Side-chain preferences of a nanobody designed against a copepod saposin B-type protein

The target was a saposin B-type domain-containing protein from Tigriopus californicus, possibly a single domain of it: MKTSAVFLLALVASTMAVPHHSNMKALSQARIDVFCDICQVLIQDLDDFITDDTTEGDILGFLENICVPLGLIGLEDICRSFIEEYGPDIIDQLVNENLSPSLLCGPQGLGICDA

The starting binder, a nanobody numbered sequentially like the target, was: QVQLQESGGGLVQAGGSLRLSCAASGSTSSPFLMGWYRQAPGKQRELVAAILSSSTTYYANSVKGRFTISRDNAANTVYLQMNSLKPEDTAVYYCNVWQPNRTGGFDQYWGQGTQVTVSS

Here is the predicted structure of the unmutated complex.
Amino acid sequence: MKTSAVFLLALVASTMAVPHHSNMKALSQARIDVFCDICQVLIQDLDDFITDDTTEGDILGFLENICVPLGLIGLEDICRSFIEEYGPDIIDQLVNENLSPSLLCGPQGLGICDA
Amino acid sequence: QVQLQESGGGLVQAGGSLRLSCAASGSTSSPFLMGWYRQAPGKQRELVAAILSSSTTYYANSVKGRFTISRDNAANTVYLQMNSLKPEDTAVYYCNVWQPNRTGGFDQYWGQGTQVTVSS
Repeated sequence: MKTSAVFLLALVASTMAVPHHSNMKALSQARIDVFCDICQVLIQDLDDFITDDTTEGDILGFLENICVPLGLIGLEDICRSFIEEYGPDIIDQLVNENLSPSLLCGPQGLGICDA
Repeated sequence: QVQLQESGGGLVQAGGSLRLSCAASGSTSSPFLMGWYRQAPGKQRELVAAILSSSTTYYANSVKGRFTISRDNAANTVYLQMNSLKPEDTAVYYCNVWQPNRTGGFDQYWGQGTQVTVSS
């Protein structure tokens, strides 16, 4: 039991040990590309999800749950990082700023996609 | 409850083609993610292809260029066009659907599977 927990931590540490920072830079670029893809999926379904009765809590729940189905295509961890990093801005722009969901991913919103 | 009806499996010679279909019924909303998984005897179930509500597609490397996933959102149906089939494509193919629910989460559904057998 105790050794199983230590082995899990060692496996996580081994995936982070990159001697050349070029791999970390490549991971950062791939992460940004995936963030844009996730955001574009998000706004496609978020526009249909948001109605007159939708609360901030409903949007938060949607954002936290969108990553679960993406786990089946290997994107859950990156998706959760996206939501942790951008979730507050998403809520602020949709709820407080009334930004159209179609503009969320581009320069008028989060700026993670080119257009 | 969402129900999944799969069709299109069968026996085909290597180099041939099959088209799988999976219709999702019993829901008022469009599925968020639809996909195809396969499981060969003695192996773990693996992703073959997935398509999101945005029509963004993902493929396993082993099927890229040979398989095409598509969806008809009006019919809540996902398709898998399988071309240039190889004996290693032999498996039970499962439809998978993720459906938004009323609490802001997602429910997952699996089909019963359809056998695809590729003979040499």

All structures were predicted, and every statement about binding rests on computation from those models rather than on measurement.

The first mutant, Y58W+P100R+G105D, was predicted to outperform the starting design. In CDR3, P100 had made no consistent contact, whereas R100 lay against target D45 and F62 and formed a salt bridge with D45. Arginine plausibly suited this spot by pairing a long, packable stem with a positive tip. D105 added a hydrogen bond to target N65, while W58 in CDR2 kept target I73 but gave up L75. The pose also shifted, and no mutation could be credited alone. All three entered the baseline, the best design so far and the parent of subsequent mutants.

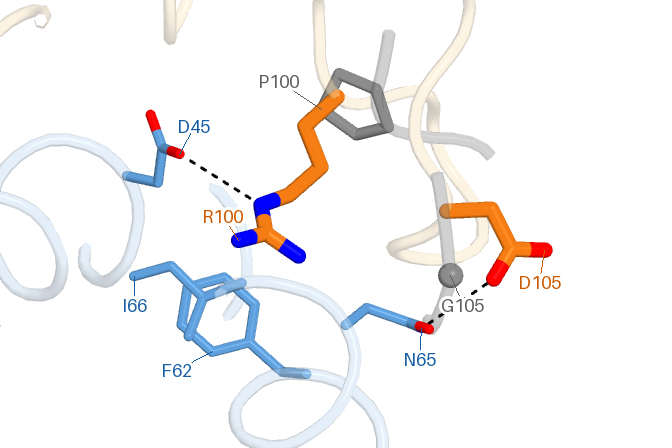
P100R and G105D beside target D45, F62, N65 and I66, with old side chains in gray, new ones in orange and target residues in blue. In every panel, a dashed line is a polar contact in that particular model; the description keeps to bonds found in a majority of the models.

Once D105H+F106W was in the sequence, predicted affinity was essentially unchanged. H105 lost the hydrogen bond to target N65, but W106 bonded to that residue's backbone and extended its packing to target V68. In the shifted pose, binder L52 and S54 left target V41. Gains and losses may have cancelled, and the baseline was kept.

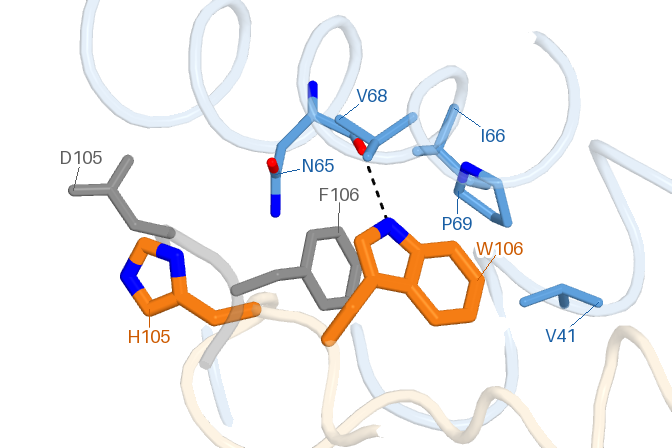
F106W and D105H with target V41, N65, I66, V68 and P69.

When L52F+R100Y+R102N was introduced, modelled recognition of the target deteriorated sharply. No reliable pose emerged, so only the old contacts could be interpreted. L52 in CDR2 had rested on target V41 and L70, where a rigid ring might not fit, and tyrosine could not reproduce the salt bridge from R100 to target D45. R102 had no consistent contact to lose.

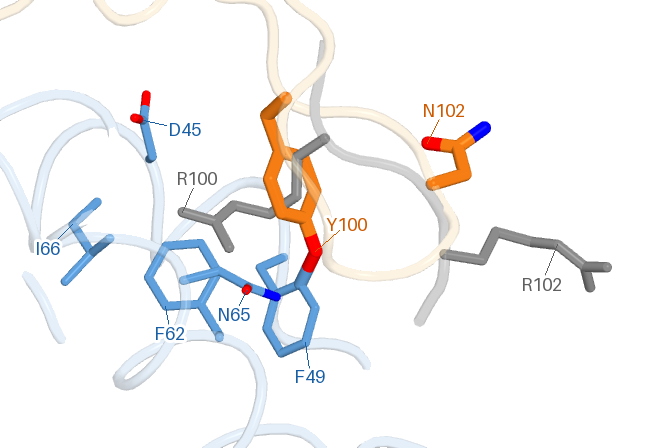
R100Y and R102N with target D45, F49, F62, N65 and I66.

The L33E+R102G mutant, set against the baseline, was predicted to be a far weaker binder, and it too could not be placed with confidence. L33 in CDR1 had packed against target P69 and L72. Burying a carboxylate among such nonpolar groups would be costly, although glycine at 102 might also have loosened CDR3.

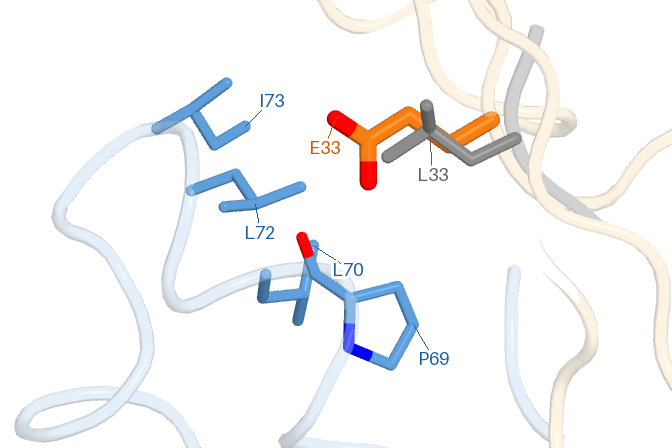
L33E with target P69, L70, L72 and I73.

The computed outcome of S54R+D105S was no real change in binding. Neither new side chain engaged the target consistently, so the packing of S54 on target V41 and the bond from D105 to target N65 were lost. The binder repositioned, perhaps compensating through hydrogen bonds from its S29 to target D45 and from its S53 and S55 to target D37. Neither mutation was retained.

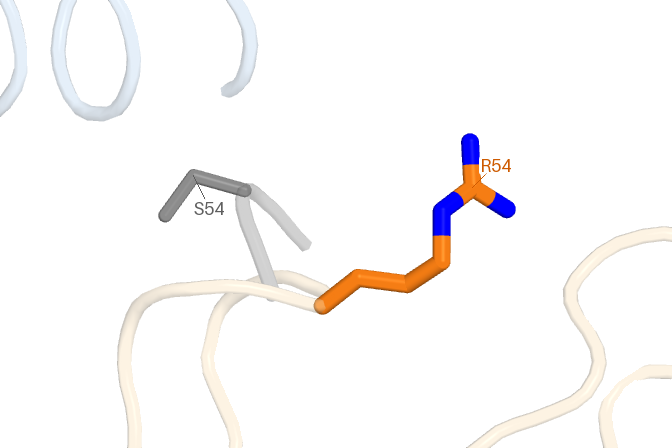
S54R, with the old binder laid onto the new pose and no target residue near enough to draw.

With L33M+T56L present, the binder's hold on the target was predicted to tighten. M33 covered target P69 and L72 as leucine had, and L56 in CDR2 just grazed target V41 and L75, where threonine had made no lasting contact. Binder D105 lost its hydrogen bond to target N65. A better fit to the nonpolar surface was possible, but the contacts explained little of the gain. Both mutations joined the baseline.

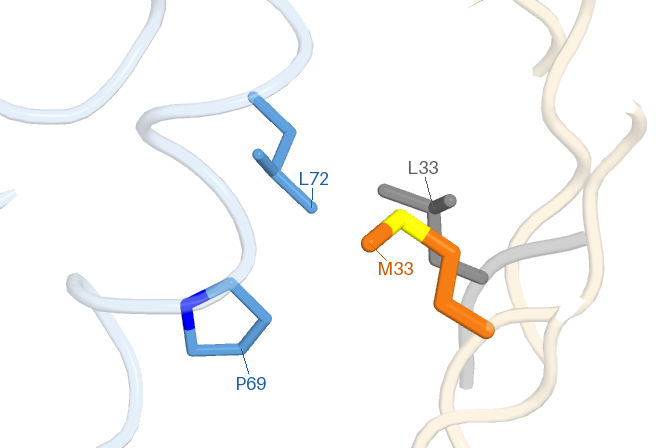
L33M with target P69 and L72.

The G104Y+D105V+F106S mutant was predicted to underperform this baseline by a wide margin. Y104 reached target F49 and F62, but the backbone hydrogen bond from G104 to target N65 disappeared, and V105 made no stable contact. S106 only brushed target P69, where phenylalanine had packed on both N65 and P69. As the pose moved, binder F32 lost target I66 and L70, and binder W98 lost target V68. The new aromatic contacts apparently could not repay this thinning of the central packing.

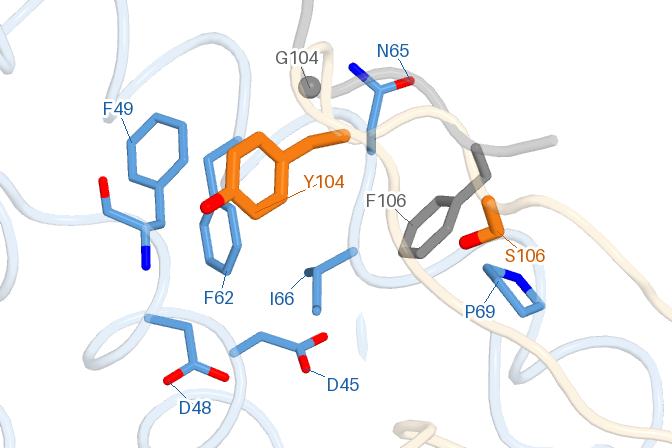
G104Y and F106S with target D45, D48, F49, F62, N65, I66 and P69.

Once M33Y+L56F+W58L was in place, expected affinity was much lower. Y33 lay against target I73 instead of P69 and L72. F56 packed on target D37 and L75, and L58 on I73 and L75, while binder S54 lost target V41 and binder R100 lost a hydrogen bond to target N65. Broader coverage by CDR2 therefore came with losses nearer the centre of the site.

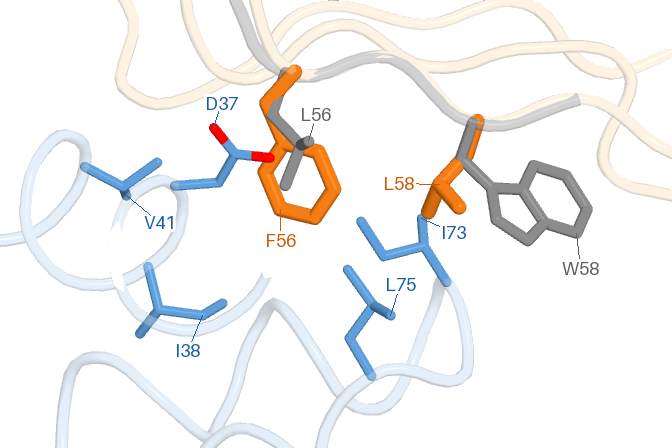
L56F and W58L with target D37, I38, V41, I73 and L75, the old binder laid onto the new pose.

When only L56F+W58L was made, predicted recognition deteriorated, though less severely. F56 spread across target D37, I38, V41 and L75, and L58 reached target F7, I73 and L75, but the pose shifted and binder F32 came away from target D45 and L70. More contacts did not mean a better fit. Because this mutant differed from the previous one only at 33, the comparison implicated tyrosine there in the additional loss, probably because its ring fitted poorly against target P69 and L72.

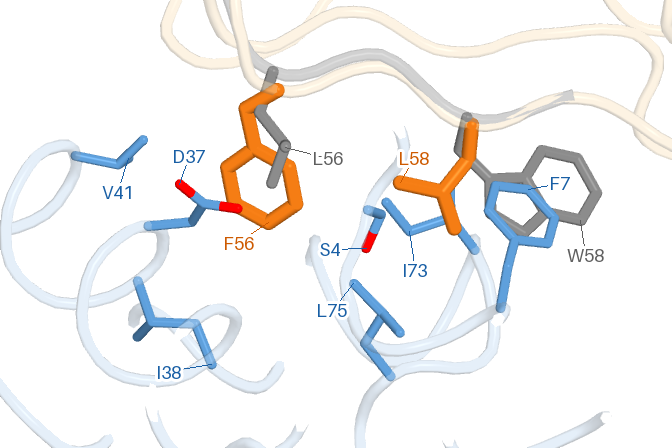
L56F and W58L with target S4, F7, D37, I38, V41, I73 and L75, the old binder laid onto the new pose.

Relative to the baseline, F32S+F106W was modelled as a weaker binder. F32 in CDR1 had spanned target V41, D45, I66, P69 and L70, whereas serine merely skimmed V41, Q44 and D45. Binder R100 also lost its salt bridge. W106 made the same contacts as in the earlier, neutral D105H+F106W mutant, which pointed to removal of the F32 ring as the likelier cause.

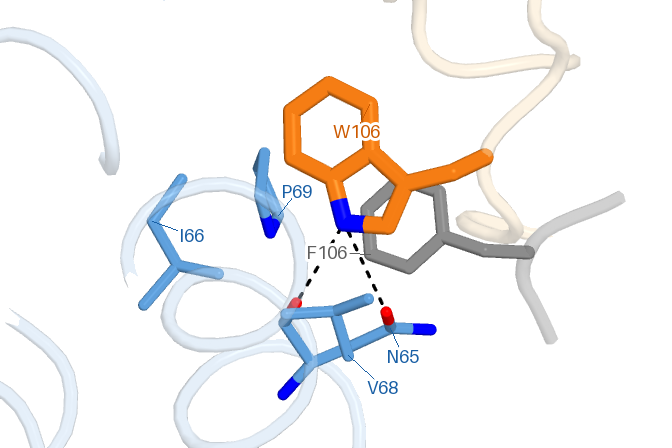
F106W with target N65, I66, V68 and P69.

The predicted outcome of F32L+S53D+D105S was a loss of binding. L32 retained target I66 and P69 but did not reach V41, D45 or L70. D53 in CDR2 packed on target Q44, yet brought a negative charge close to target D45. S105 formed a hydrogen bond to target N65 while binder R100 lost its own. Reduced packing and charge repulsion could both have contributed.

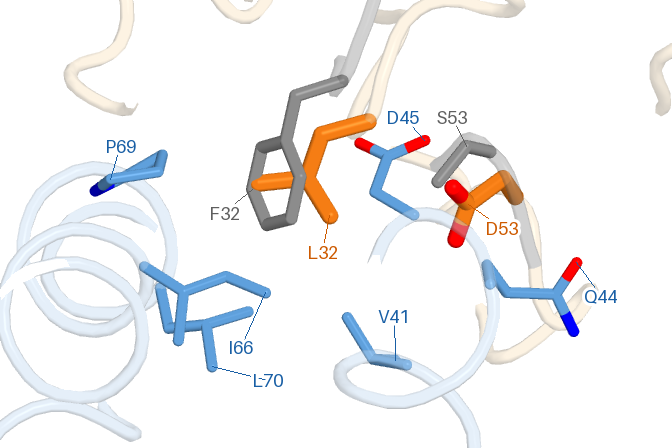
F32L and S53D with target V41, Q44, D45, I66, P69 and L70.

With L52M+L56F present, the modelled hold on the target loosened greatly. M52 kept target L70 but exchanged V41 for I73, and F56 likewise settled on target I73 and L75. Both thus abandoned target V41, and binder R100 lost its bond to target N65. Hydrophobicity alone seemed insufficient in CDR2, where side-chain shape presumably determined which part of the surface was covered.

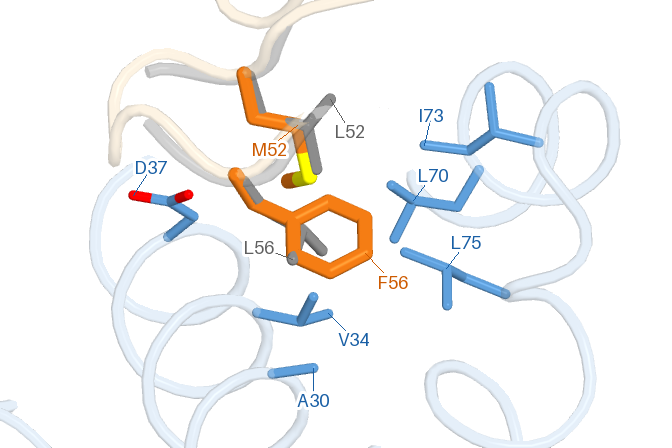
L52M and L56F with target A30, V34, D37, L70, I73 and L75, the old binder laid onto the new pose.

In the predictions, A50F+S53T+R100W fell far short of the baseline. F50 packed on target I73, which alanine had scarcely reached, and T53 made only glancing contact with target V41 and Q44. W100 lay across target D45, F62, N65 and I66, but without the salt bridge or hydrogen bond of arginine. As with R100Y, the result suggested that an aromatic ring could not replace the charge, although the added bulk at 50 might also have interfered.

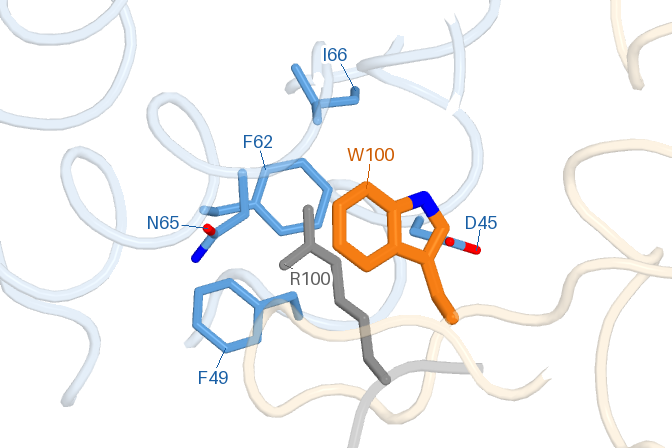
R100W with target D45, F49, F62, N65 and I66.

Once L56I+D105E was in the sequence, computed affinity was lower. I56 packed on target D37 rather than grazing V41 and L75, and E105, like the aspartate before it, hardly met target N65. Elsewhere, binder S54 lost target V41 and binder R100 lost its bond to N65. These conservative substitutions may have acted indirectly, by displacing neighbouring contacts.

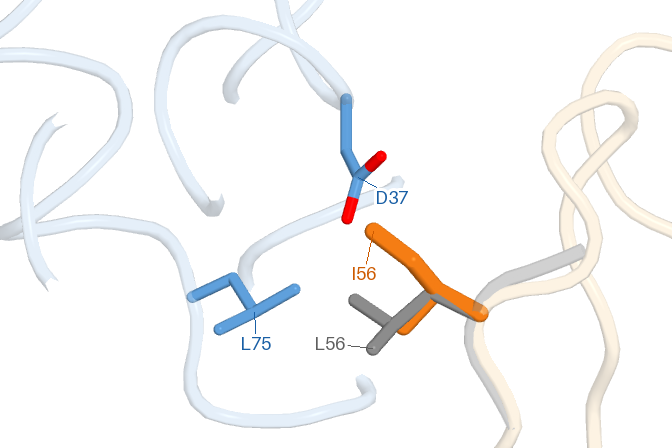
L56I with target D37 and L75, the old binder laid onto the new pose.

When F32Y+L56T was introduced, recognition was predicted to deteriorate. Y32 hydrogen-bonded to the backbone of target I66 and still packed on V41, I66 and P69, but no longer on D45 or L70. T56 made no persistent contact, and binder G104 lost its backbone bond to target N65. Satisfying the added hydroxyl may have pulled the ring out of position, though the reversal of T56L could equally have mattered.

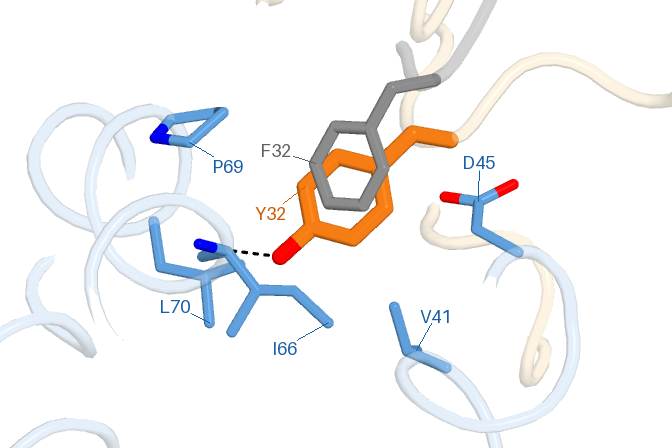
F32Y with target V41, D45, I66, P69 and L70.

Set against the baseline, L52D+W58Y+F106I was expected to be a much weaker binder, and it yielded no dependable pose. Aspartate placed a charge where L52 had met nonpolar target V41 and L70, and isoleucine removed the ring that had covered target N65 and P69. These were likelier causes than Y58, which had packed on target I73 in the starting design.

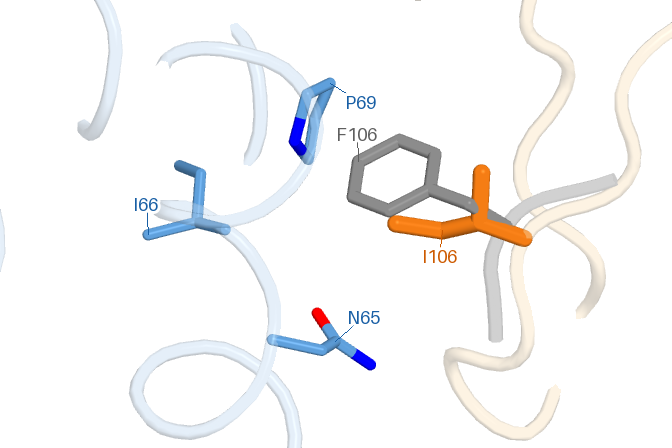
F106I with target N65, I66 and P69, the mutant laid onto the earlier design's pose.

The modelled outcome of S29T+L56P was a large loss of binding. Neither T29 in CDR1 nor P56 engaged the target consistently. Binder F32 lost target D45 and binder R100 lost its bond to target N65, but binder S53 and D105 gained hydrogen bonds to target Q44 and N65, respectively. The contacts did not account for so large a loss, though proline may have strained the CDR2 backbone.

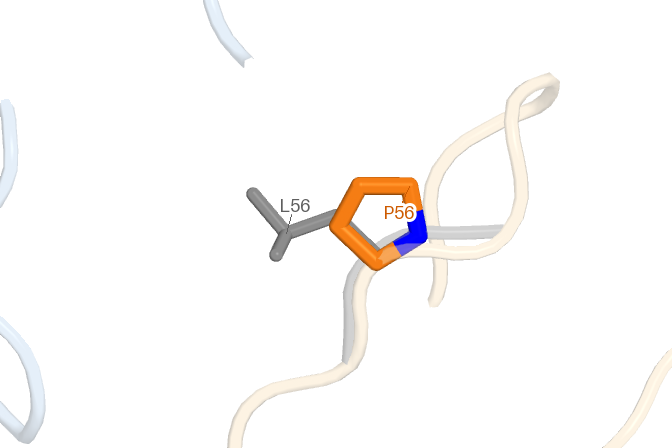
L56P, with the old binder laid onto the new pose and no target residue near enough to draw.

With S30R+W58Y present, the hold on the target was predicted to tighten. S30 in CDR1 had made no regular contact, whereas R30 packed against target D48 and formed a salt bridge with it. Y58 met target I73 just as tryptophan had, and framework L47 of the binder lost target L72. The new charge pair was the most plausible source of the gain, although it was not tested alone. Both mutations were kept.

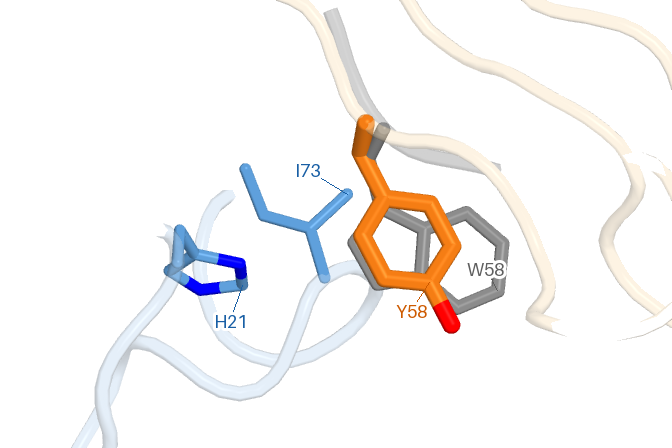
W58Y with target H21 and I73.

This last mutant was the best design overall. It carried S30R+L33M+T56L+P100R+G105D, with position 58 returned to its original tyrosine, and was predicted to bind far better than the starting nanobody, through an interface modelled with moderate confidence.

Its sequence was: QVQLQESGGGLVQAGGSLRLSCAASGSTSRPFMMGWYRQAPGKQRELVAAILSSSLTYYANSVKGRFTISRDNAANTVYLQMNSLKPEDTAVYYCNVWQRNRTGDFDQYWGQGTQVTVSS

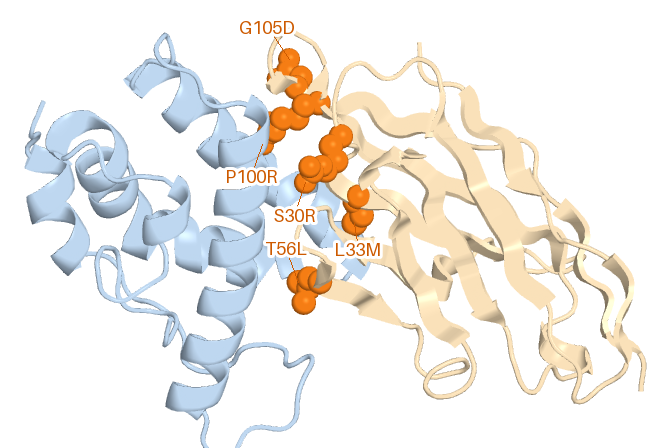
The final complex, with the target in pale blue, the binder in pale orange and side chains that differ from the start as orange spheres.

Taken together, the predictions favored close nonpolar packing on the target's helices, bordered by positive charges facing its aspartates. At the centre, they favored phenylalanine at binder position 32 over target V41, I66, P69 and L70, methionine or leucine at 33 against target P69 and L72, and leucine at 52 against target V41 and L70. Binder W98, never varied, covered target V68, P69 and L72. An aromatic residue at 106 suited target P69, and tyrosine or tryptophan at 58 suited target I73. The best model also kept leucine at 56, beside target D37, and glycine at 104, whose backbone bonded to target N65. At the acidic edge, arginines at 100 and 30 paired with target D45 and D48, while positions 54 and 105 appeared more forgiving.

The predictions disfavored designs with acidic residues on the nonpolar patch or beside target D45, smaller side chains at 32 or 106, rings at 33, 52, 56 or 100, or proline at 56. Since the mutations were tested in combination, these preferences remained inferences, but extra contacts at the periphery repeatedly failed to make up for disturbed packing at the centre.